Researcher: The target is sterile alpha motif domain-containing protein 12-like from Clupeocephala, possibly just one domain of it: MSLPKRVSLWTMEDVFDWVKEKHPYQKSVLQLAIVKHDISGPPLLMMGEHQLERMGVKGEHLQDILLDILRLRVQEKLENINIFSGEGFYSLLLKR

The starting design is a 63-residue minibinder: PTEKERFQALRRESERMIRFLSAADAELAPHGGAARPLRIKINRLRALKESLVETISQVIALA

Folding the sequences together gives this model.
């Protein structure tokens, strides 16, 4: 069993693979934009509605793709919290 | 539970922790410089949790 790779460490190839898995109907549009704008993990995490529209994502798919990006942001923020605090910090703080 | 319900629970738990960290910081304030390293860590964690809550709220609004 392997550990999931942090989204902030994703290369453009990793972003390609994610798009293919999650949004196959928008694959061509998204993959073209990924190459054109050199989109790796960190830029992907920063994308919002406006950036997606600029890339050519149709309105009917916009909410689904944005929601998936927001899910990635939650995952990354939870990992930042876990790394920063460590399990021991939470236990010490809560036992007070 | 649904995904929305899971995010709502995570938000609720995170909001409770934010309040706990705020209270802990206030308890440390009278100790001045001796408490500063711990207060910095508490405030950084609180900021991370606040950022998480904001993002979860966006997920719930779209879901």
């Amino acid at each position: 069993m392997s550990l999931p790779k942090r989204v902030s460490l994703w290369t453009m190839e990793d972003v390609f693979d994610w798009v293919k898995e999650k949004h196959p109907y928008q694959k061509s549009v998204l993959q073209l934009a990924i190459v054109k704008h050199d989109i790796s993990g960190p830029p992907l995490l920063m994308m919002g509605e406006h950036q997606l529209e600029r890339m050519g994502v149709k309105g009917e798919h916009l909410q689904d793709i944005l929601l998936d990006i927001l899910r990635l942001r939650v995952q990354e923020k939870l990992e930042n919290i876990n790394i920063f605090s460590g399990e021991g910090f939470y236990s010490l703080l809560l036992k007070r | 539970p649904t995904e929305k319900e899971r995010f709502q629970a995570l938000r609720r738990e995170s909001e409770r922790m934010i309040r706990f960290l705020s209270a802990a910081d206030a308890e440390l304030a009278p100790h001045g410089g001796a408490a500063r390293p711990l207060r910095i860590k508490i405030n950084r964690l609180r900021a991370l949790k606040e950022s998480l809550v904001e993002t979860i709220s966006q997920v719930i609004a779209l879901a």

How does it sit on the target?

Modeller: All structures and binding outcomes here are computed, not measured. The binder's second helix lies along a largely hydrophobic, helical stretch of the target, from L66 and L67 past V74, I81 and F84 to L93. Its first helix adds F7, L10, M17 and F20, while binder E3 forms a salt bridge with target R71.

Researcher: Call the best design so far the parent, and compare each mutant with it. What does the binder swap M17A do?

Modeller: The modelled interface is about the same. Methionine on the first helix rests against target Y90, whereas alanine only grazes target L93, and binder K49 loses touch with target I81. Those contacts seem dispensable here. The parent keeps M17.

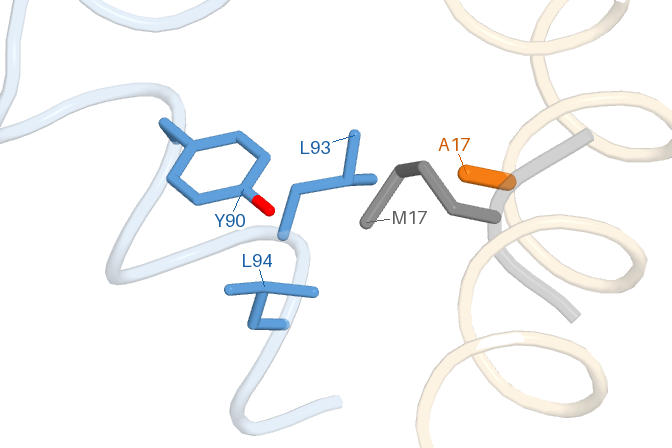
M17A beside target Y90, L93 and L94, with the old side chain gray, the new one orange and target residues blue. Each close-up shows one of several predicted models, with close polar atoms joined by dashes; the description keeps to bonds found in a majority of the models.

Researcher: And R44W, on the second helix?

Modeller: It makes little difference to the modelled interface. Arginine and tryptophan both lie against target F84, so offering that ring a large aromatic partner brings no evident gain. The swap is not kept.

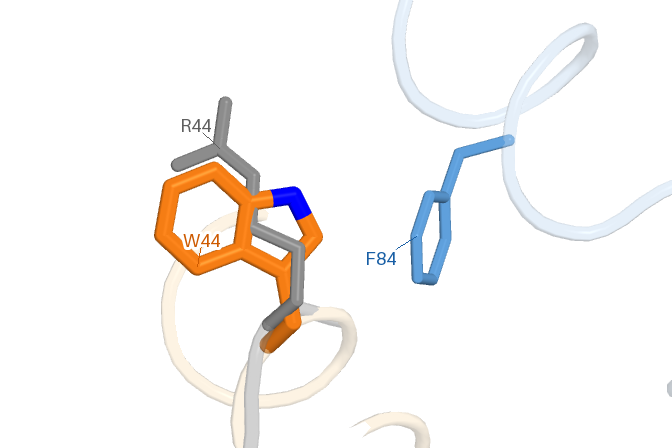
R44W with target F84.

Researcher: What happens with F20Y?

Modeller: The modelled interface holds level. Phenylalanine on the first helix meets target L93 and L94. Tyrosine, with its added hydroxyl, finds no lasting contact, and binder M17 parts from target Y90. The contacts don't explain why this is tolerated. F20 stays.

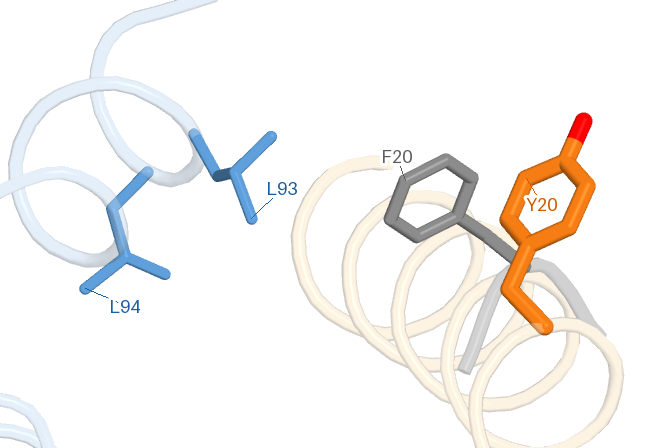
F20Y near target L93 and L94.

Researcher: How does R44I fare?

Modeller: The modelled interface improves, and this mutant becomes the parent. Isoleucine touches target F84, as arginine does. Since tryptophan brings no gain, a compact aliphatic group may suit that ring better than a long charged or bulky aromatic one. Farther along, binder L62 trades target L70 for Q63.

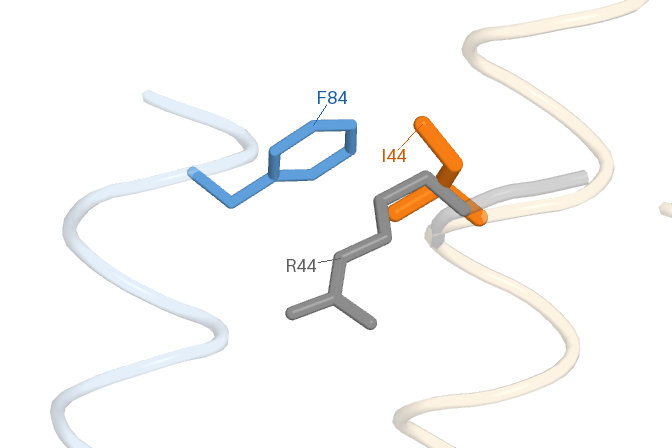
R44I next to target F84.

Researcher: What about T55D?

Modeller: There is no real change in the modelled interface. Threonine on the second helix sits against target V74 and K77. Aspartate gives up V74 but forms salt bridges with target R73 and K77, while binder L62 loses target Q63. The charge pairs may merely offset the lost packing, and the parent retains T55.

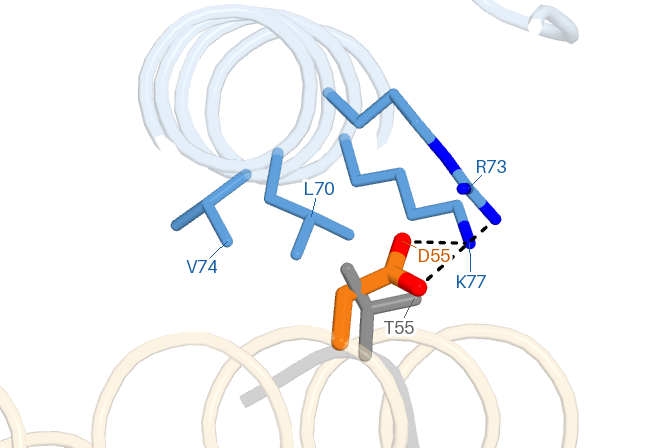
T55D among target L70, R73, V74 and K77.

Researcher: And S51W, one turn away?

Modeller: The modelled interface deteriorates sharply, so serine stays. It makes a hydrogen bond to target K77, while the tryptophan mutant cannot be placed reliably on the target. The bulky double ring may not fit, but there is no dependable structure to confirm that.

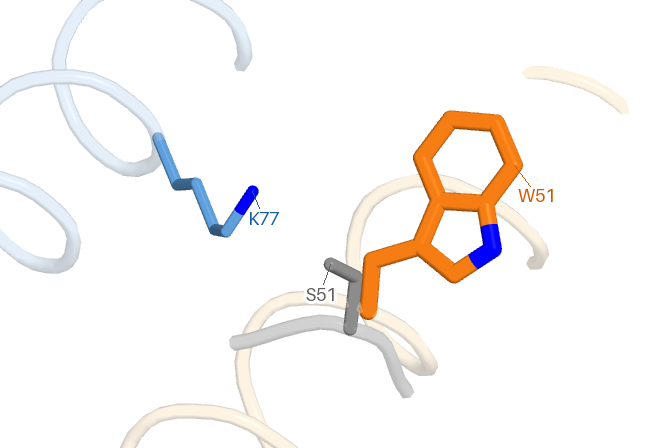
S51W with target K77.

Researcher: What does H31E do?

Modeller: It improves the modelled interface and is carried forward with R44I. Histidine at this first-helix position has no consistent partner, but glutamate forms a salt bridge with R96, in a target loop. The likely benefit is a new charge pair that costs no existing contact.

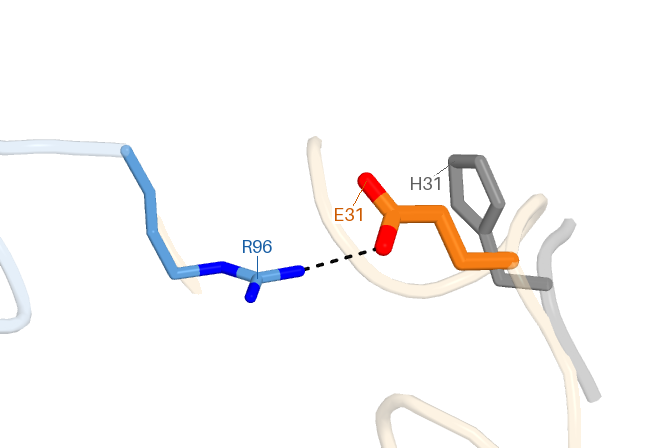
H31E and target R96.

Researcher: Suppose arginine returns, with I44R?

Modeller: The modelled interface deteriorates, and I44 remains. Both residues touch target F84, so the identity of the partner cannot explain it. The result agrees with the earlier comparison, suggesting that isoleucine offers the ring a better nonpolar surface.

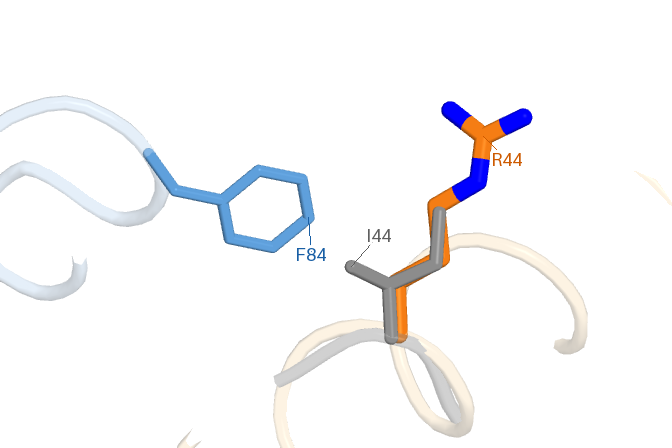
I44R beside target F84.

Researcher: How about L48M?

Modeller: With this swap the modelled interface improves, giving a new parent. Leucine on the second helix contacts target I81 and F84. Methionine keeps both and also reaches target N80, plausibly because it is longer, unbranched and more flexible. Binder L38 also comes into contact with target L93.

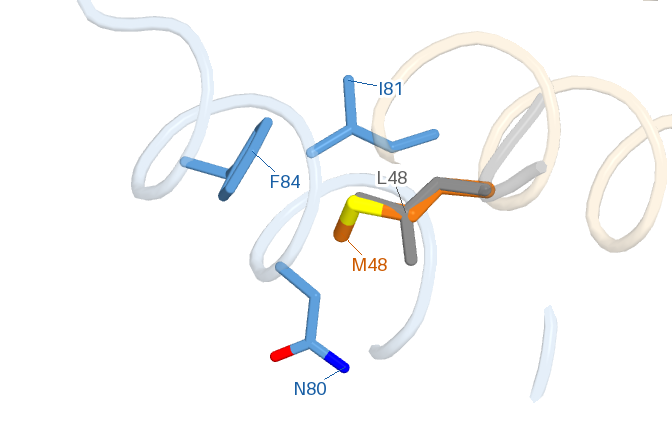
L48M with target N80, I81 and F84.

Researcher: What comes of F20A?

Modeller: The modelled interface deteriorates, so the swap is dropped. Alanine does not keep the ring's contacts with target L93 and L94. Tyrosine loses them too without penalty, though in an earlier parent, so the ring's bulk may matter beyond those contacts, perhaps by supporting the binder's own helices.

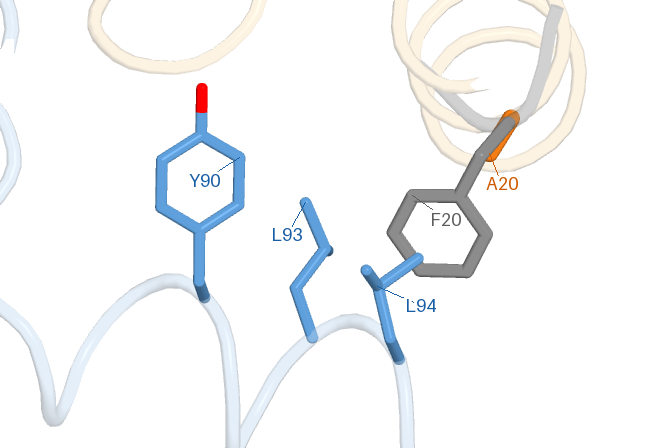
F20A near target Y90, L93 and L94.

Researcher: And F20W at the same position?

Modeller: That leaves the modelled interface much as it is. Tryptophan keeps target L93 and L94 and adds Y90, with no clear benefit. Each aromatic residue tried here seems adequate, and the parent keeps phenylalanine.

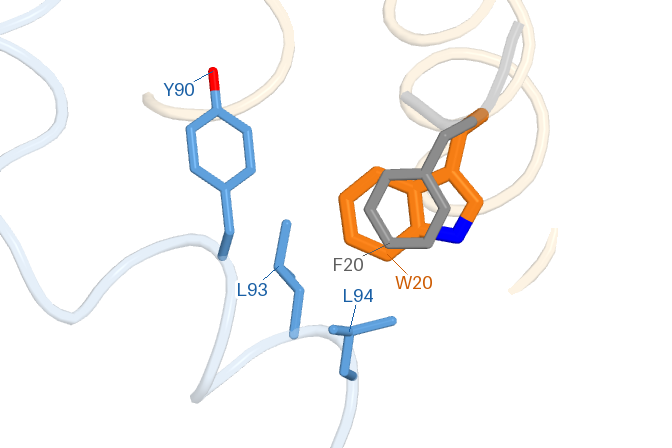
F20W with target Y90, L93 and L94.

Researcher: What is the effect of L52R?

Modeller: The modelled interface deteriorates severely. Leucine on the second helix nestles among target V74, L78 and I81, whereas the arginine mutant has no trustworthy bound arrangement. Burying a charge in that hydrophobic patch is probably too costly. L52 stays.

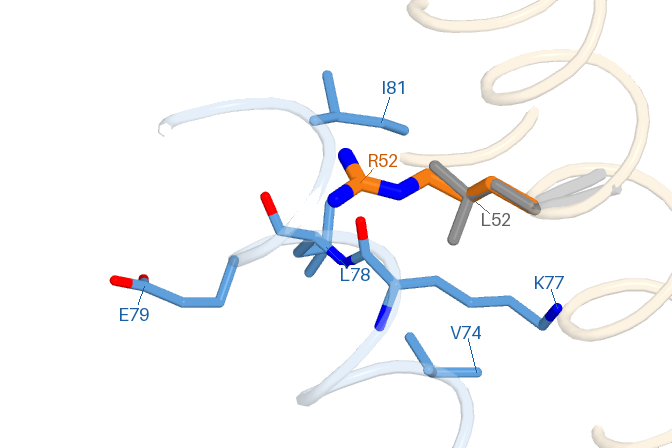
L52R, overlaid on the parent's pose, with target V74, K77, L78, E79 and I81.

Researcher: How does L28A compare?

Modeller: The modelled interface is essentially unchanged. This first-helix leucine only brushes target R96, and alanine has no stable contact. Binder E31 loses its salt bridge to R96, and binder L38 and I42 leave target L93. Why those losses cost so little is unclear, which argues against reading too much into that bridge. The parent stands.

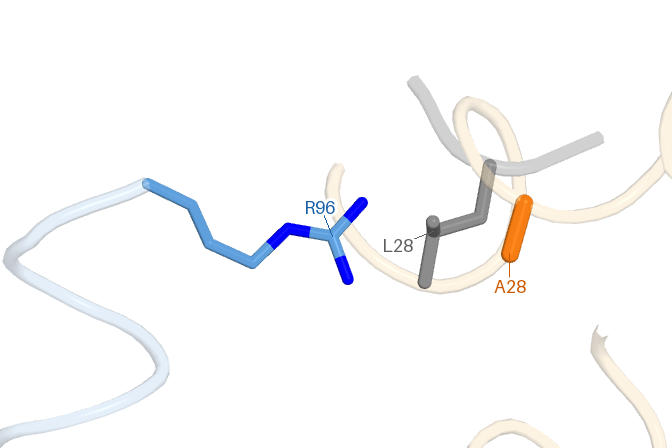
L28A near target R96.

Researcher: What about K49L?

Modeller: Here the modelled interface deteriorates, and lysine is retained. Both side chains reach target I81 from the second helix. Elsewhere binder E3 gains packing against target R71, but binder F20, E31 and L38 lose their links to target L94, R96 and L93, respectively. A small shift of the binder could be responsible.

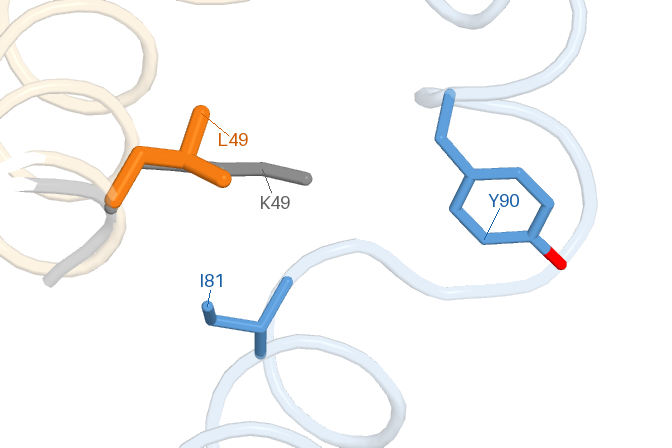
K49L with target I81 and Y90.

Researcher: And M48I?

Modeller: The modelled interface deteriorates greatly, so M48 stays. Of methionine's target partners, N80, I81 and F84, isoleucine keeps only I81. Binder L45 gains target I81, but binder L52 loses it and binder I56 loses target V74. Unlike leucine and methionine, isoleucine branches right beside the backbone, which may limit its reach and unsettle its neighbours.

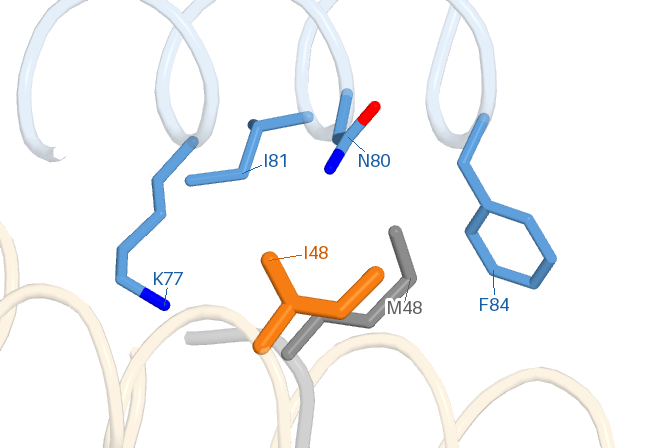
M48I among target K77, N80, I81 and F84.

Researcher: What does L10P do?

Modeller: It makes the modelled interface deteriorate and is not kept. Leucine leans on target L78, while proline makes no persistent contact. Proline also lacks the backbone hydrogen-bond donor a helix uses, so it may disturb the first helix as well.

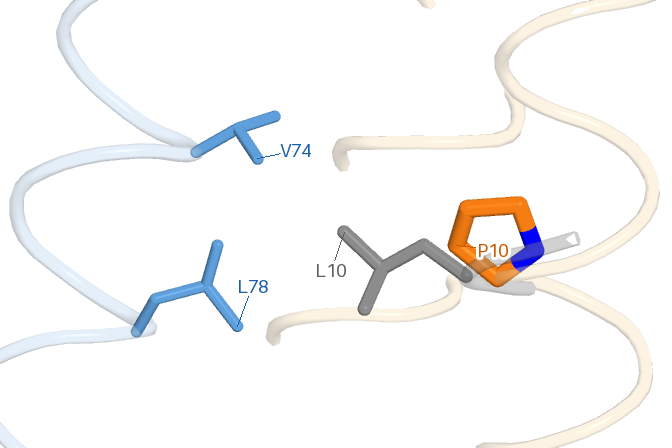
L10P near target V74 and L78.

Researcher: How does L45A turn out?

Modeller: The modelled interface stays about level. Leucine on the second helix touches target F84, S85, F89 and Y90, and alanine still meets both phenylalanines. Binder L21 picks up target Y90, perhaps compensating, although binder L38 loses target F89 and R96. The parent keeps L45.

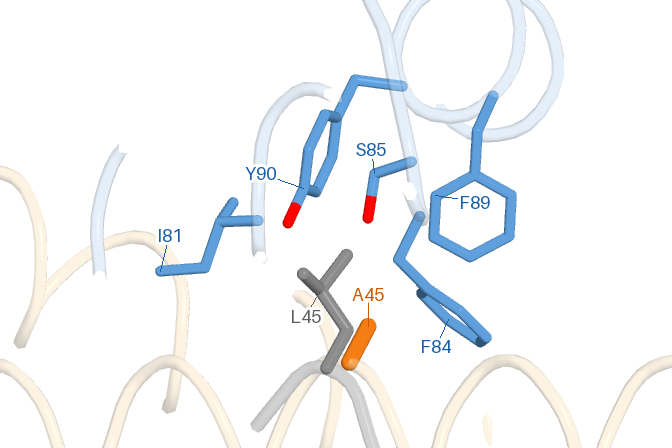
L45A with target I81, F84, S85, F89 and Y90.

Researcher: What happens with K49Y?

Modeller: The modelled interface neither improves nor deteriorates appreciably, so K49 remains. Tyrosine keeps target I81 and hydrogen-bonds to target Y90, while binder K41 settles against target S85 and bonds to its backbone. Lysine and tyrosine both have a nonpolar body and a polar tip, which may be why they do better than leucine.

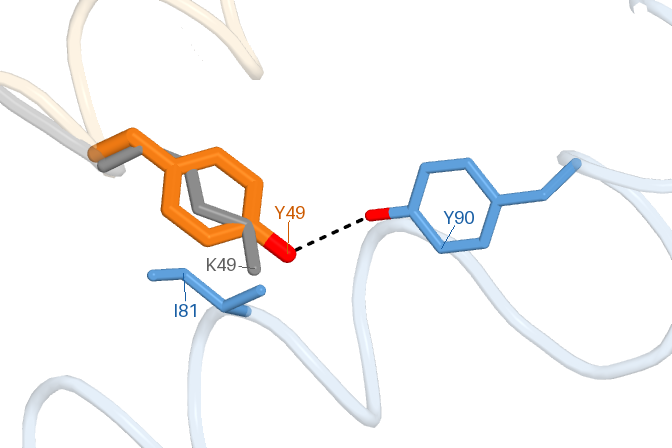
K49Y beside target I81 and Y90.

Researcher: And S51Y?

Modeller: The modelled interface is comparable to the parent's, and serine stays. Its hydrogen bond to target K77 gives way to a glancing touch, and binder K41 again gains packing and a backbone hydrogen bond with target S85. So neither small size nor the K77 bond seems essential, and tryptophan's trouble may be its particular shape.

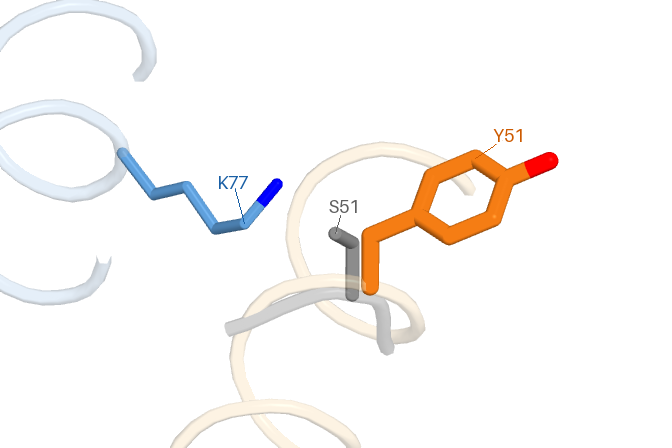
S51Y with target K77.

Researcher: Which design comes out best overall?

Modeller: H31E+R44I+L48M, whose modelled interface is confidently predicted and greatly improved over the start: PTEKERFQALRRESERMIRFLSAADAELAPEGGAARPLRIKINILRAMKESLVETISQVIALA

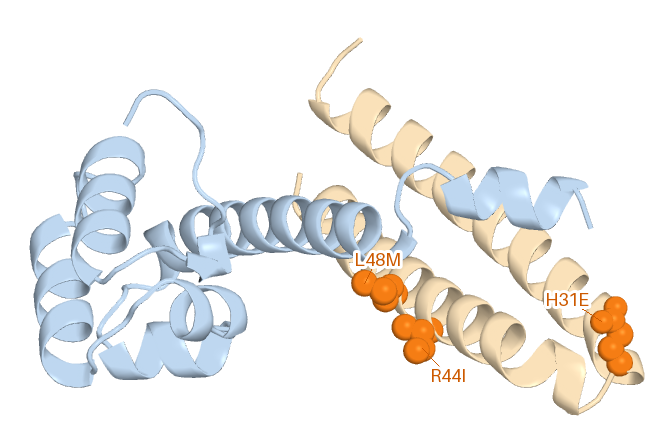
The whole final complex, with the target pale blue, the binder pale orange and side chains that differ from the start as orange spheres.

Researcher: What does this target want from a binder?

Modeller: The predictions favor a hydrophobic face on the binder's second helix: leucine at 52 for target V74, L78 and I81, flexible methionine at 48 for target N80, I81 and F84, and compact isoleucine at 44 for target F84. Binder position 49 does better with a polar tip. On the first helix they favor leucine at 10 against target L78, an aromatic residue at 20, and glutamate at 31 near target R96. Binder positions 17, 28 and 45 each tolerate alanine, and 55 tolerates aspartate.

They argue against arginine at 52, isoleucine at 48 and tryptophan at 51 most strongly, and also against proline at 10, alanine at 20, arginine at 44 and leucine at 49.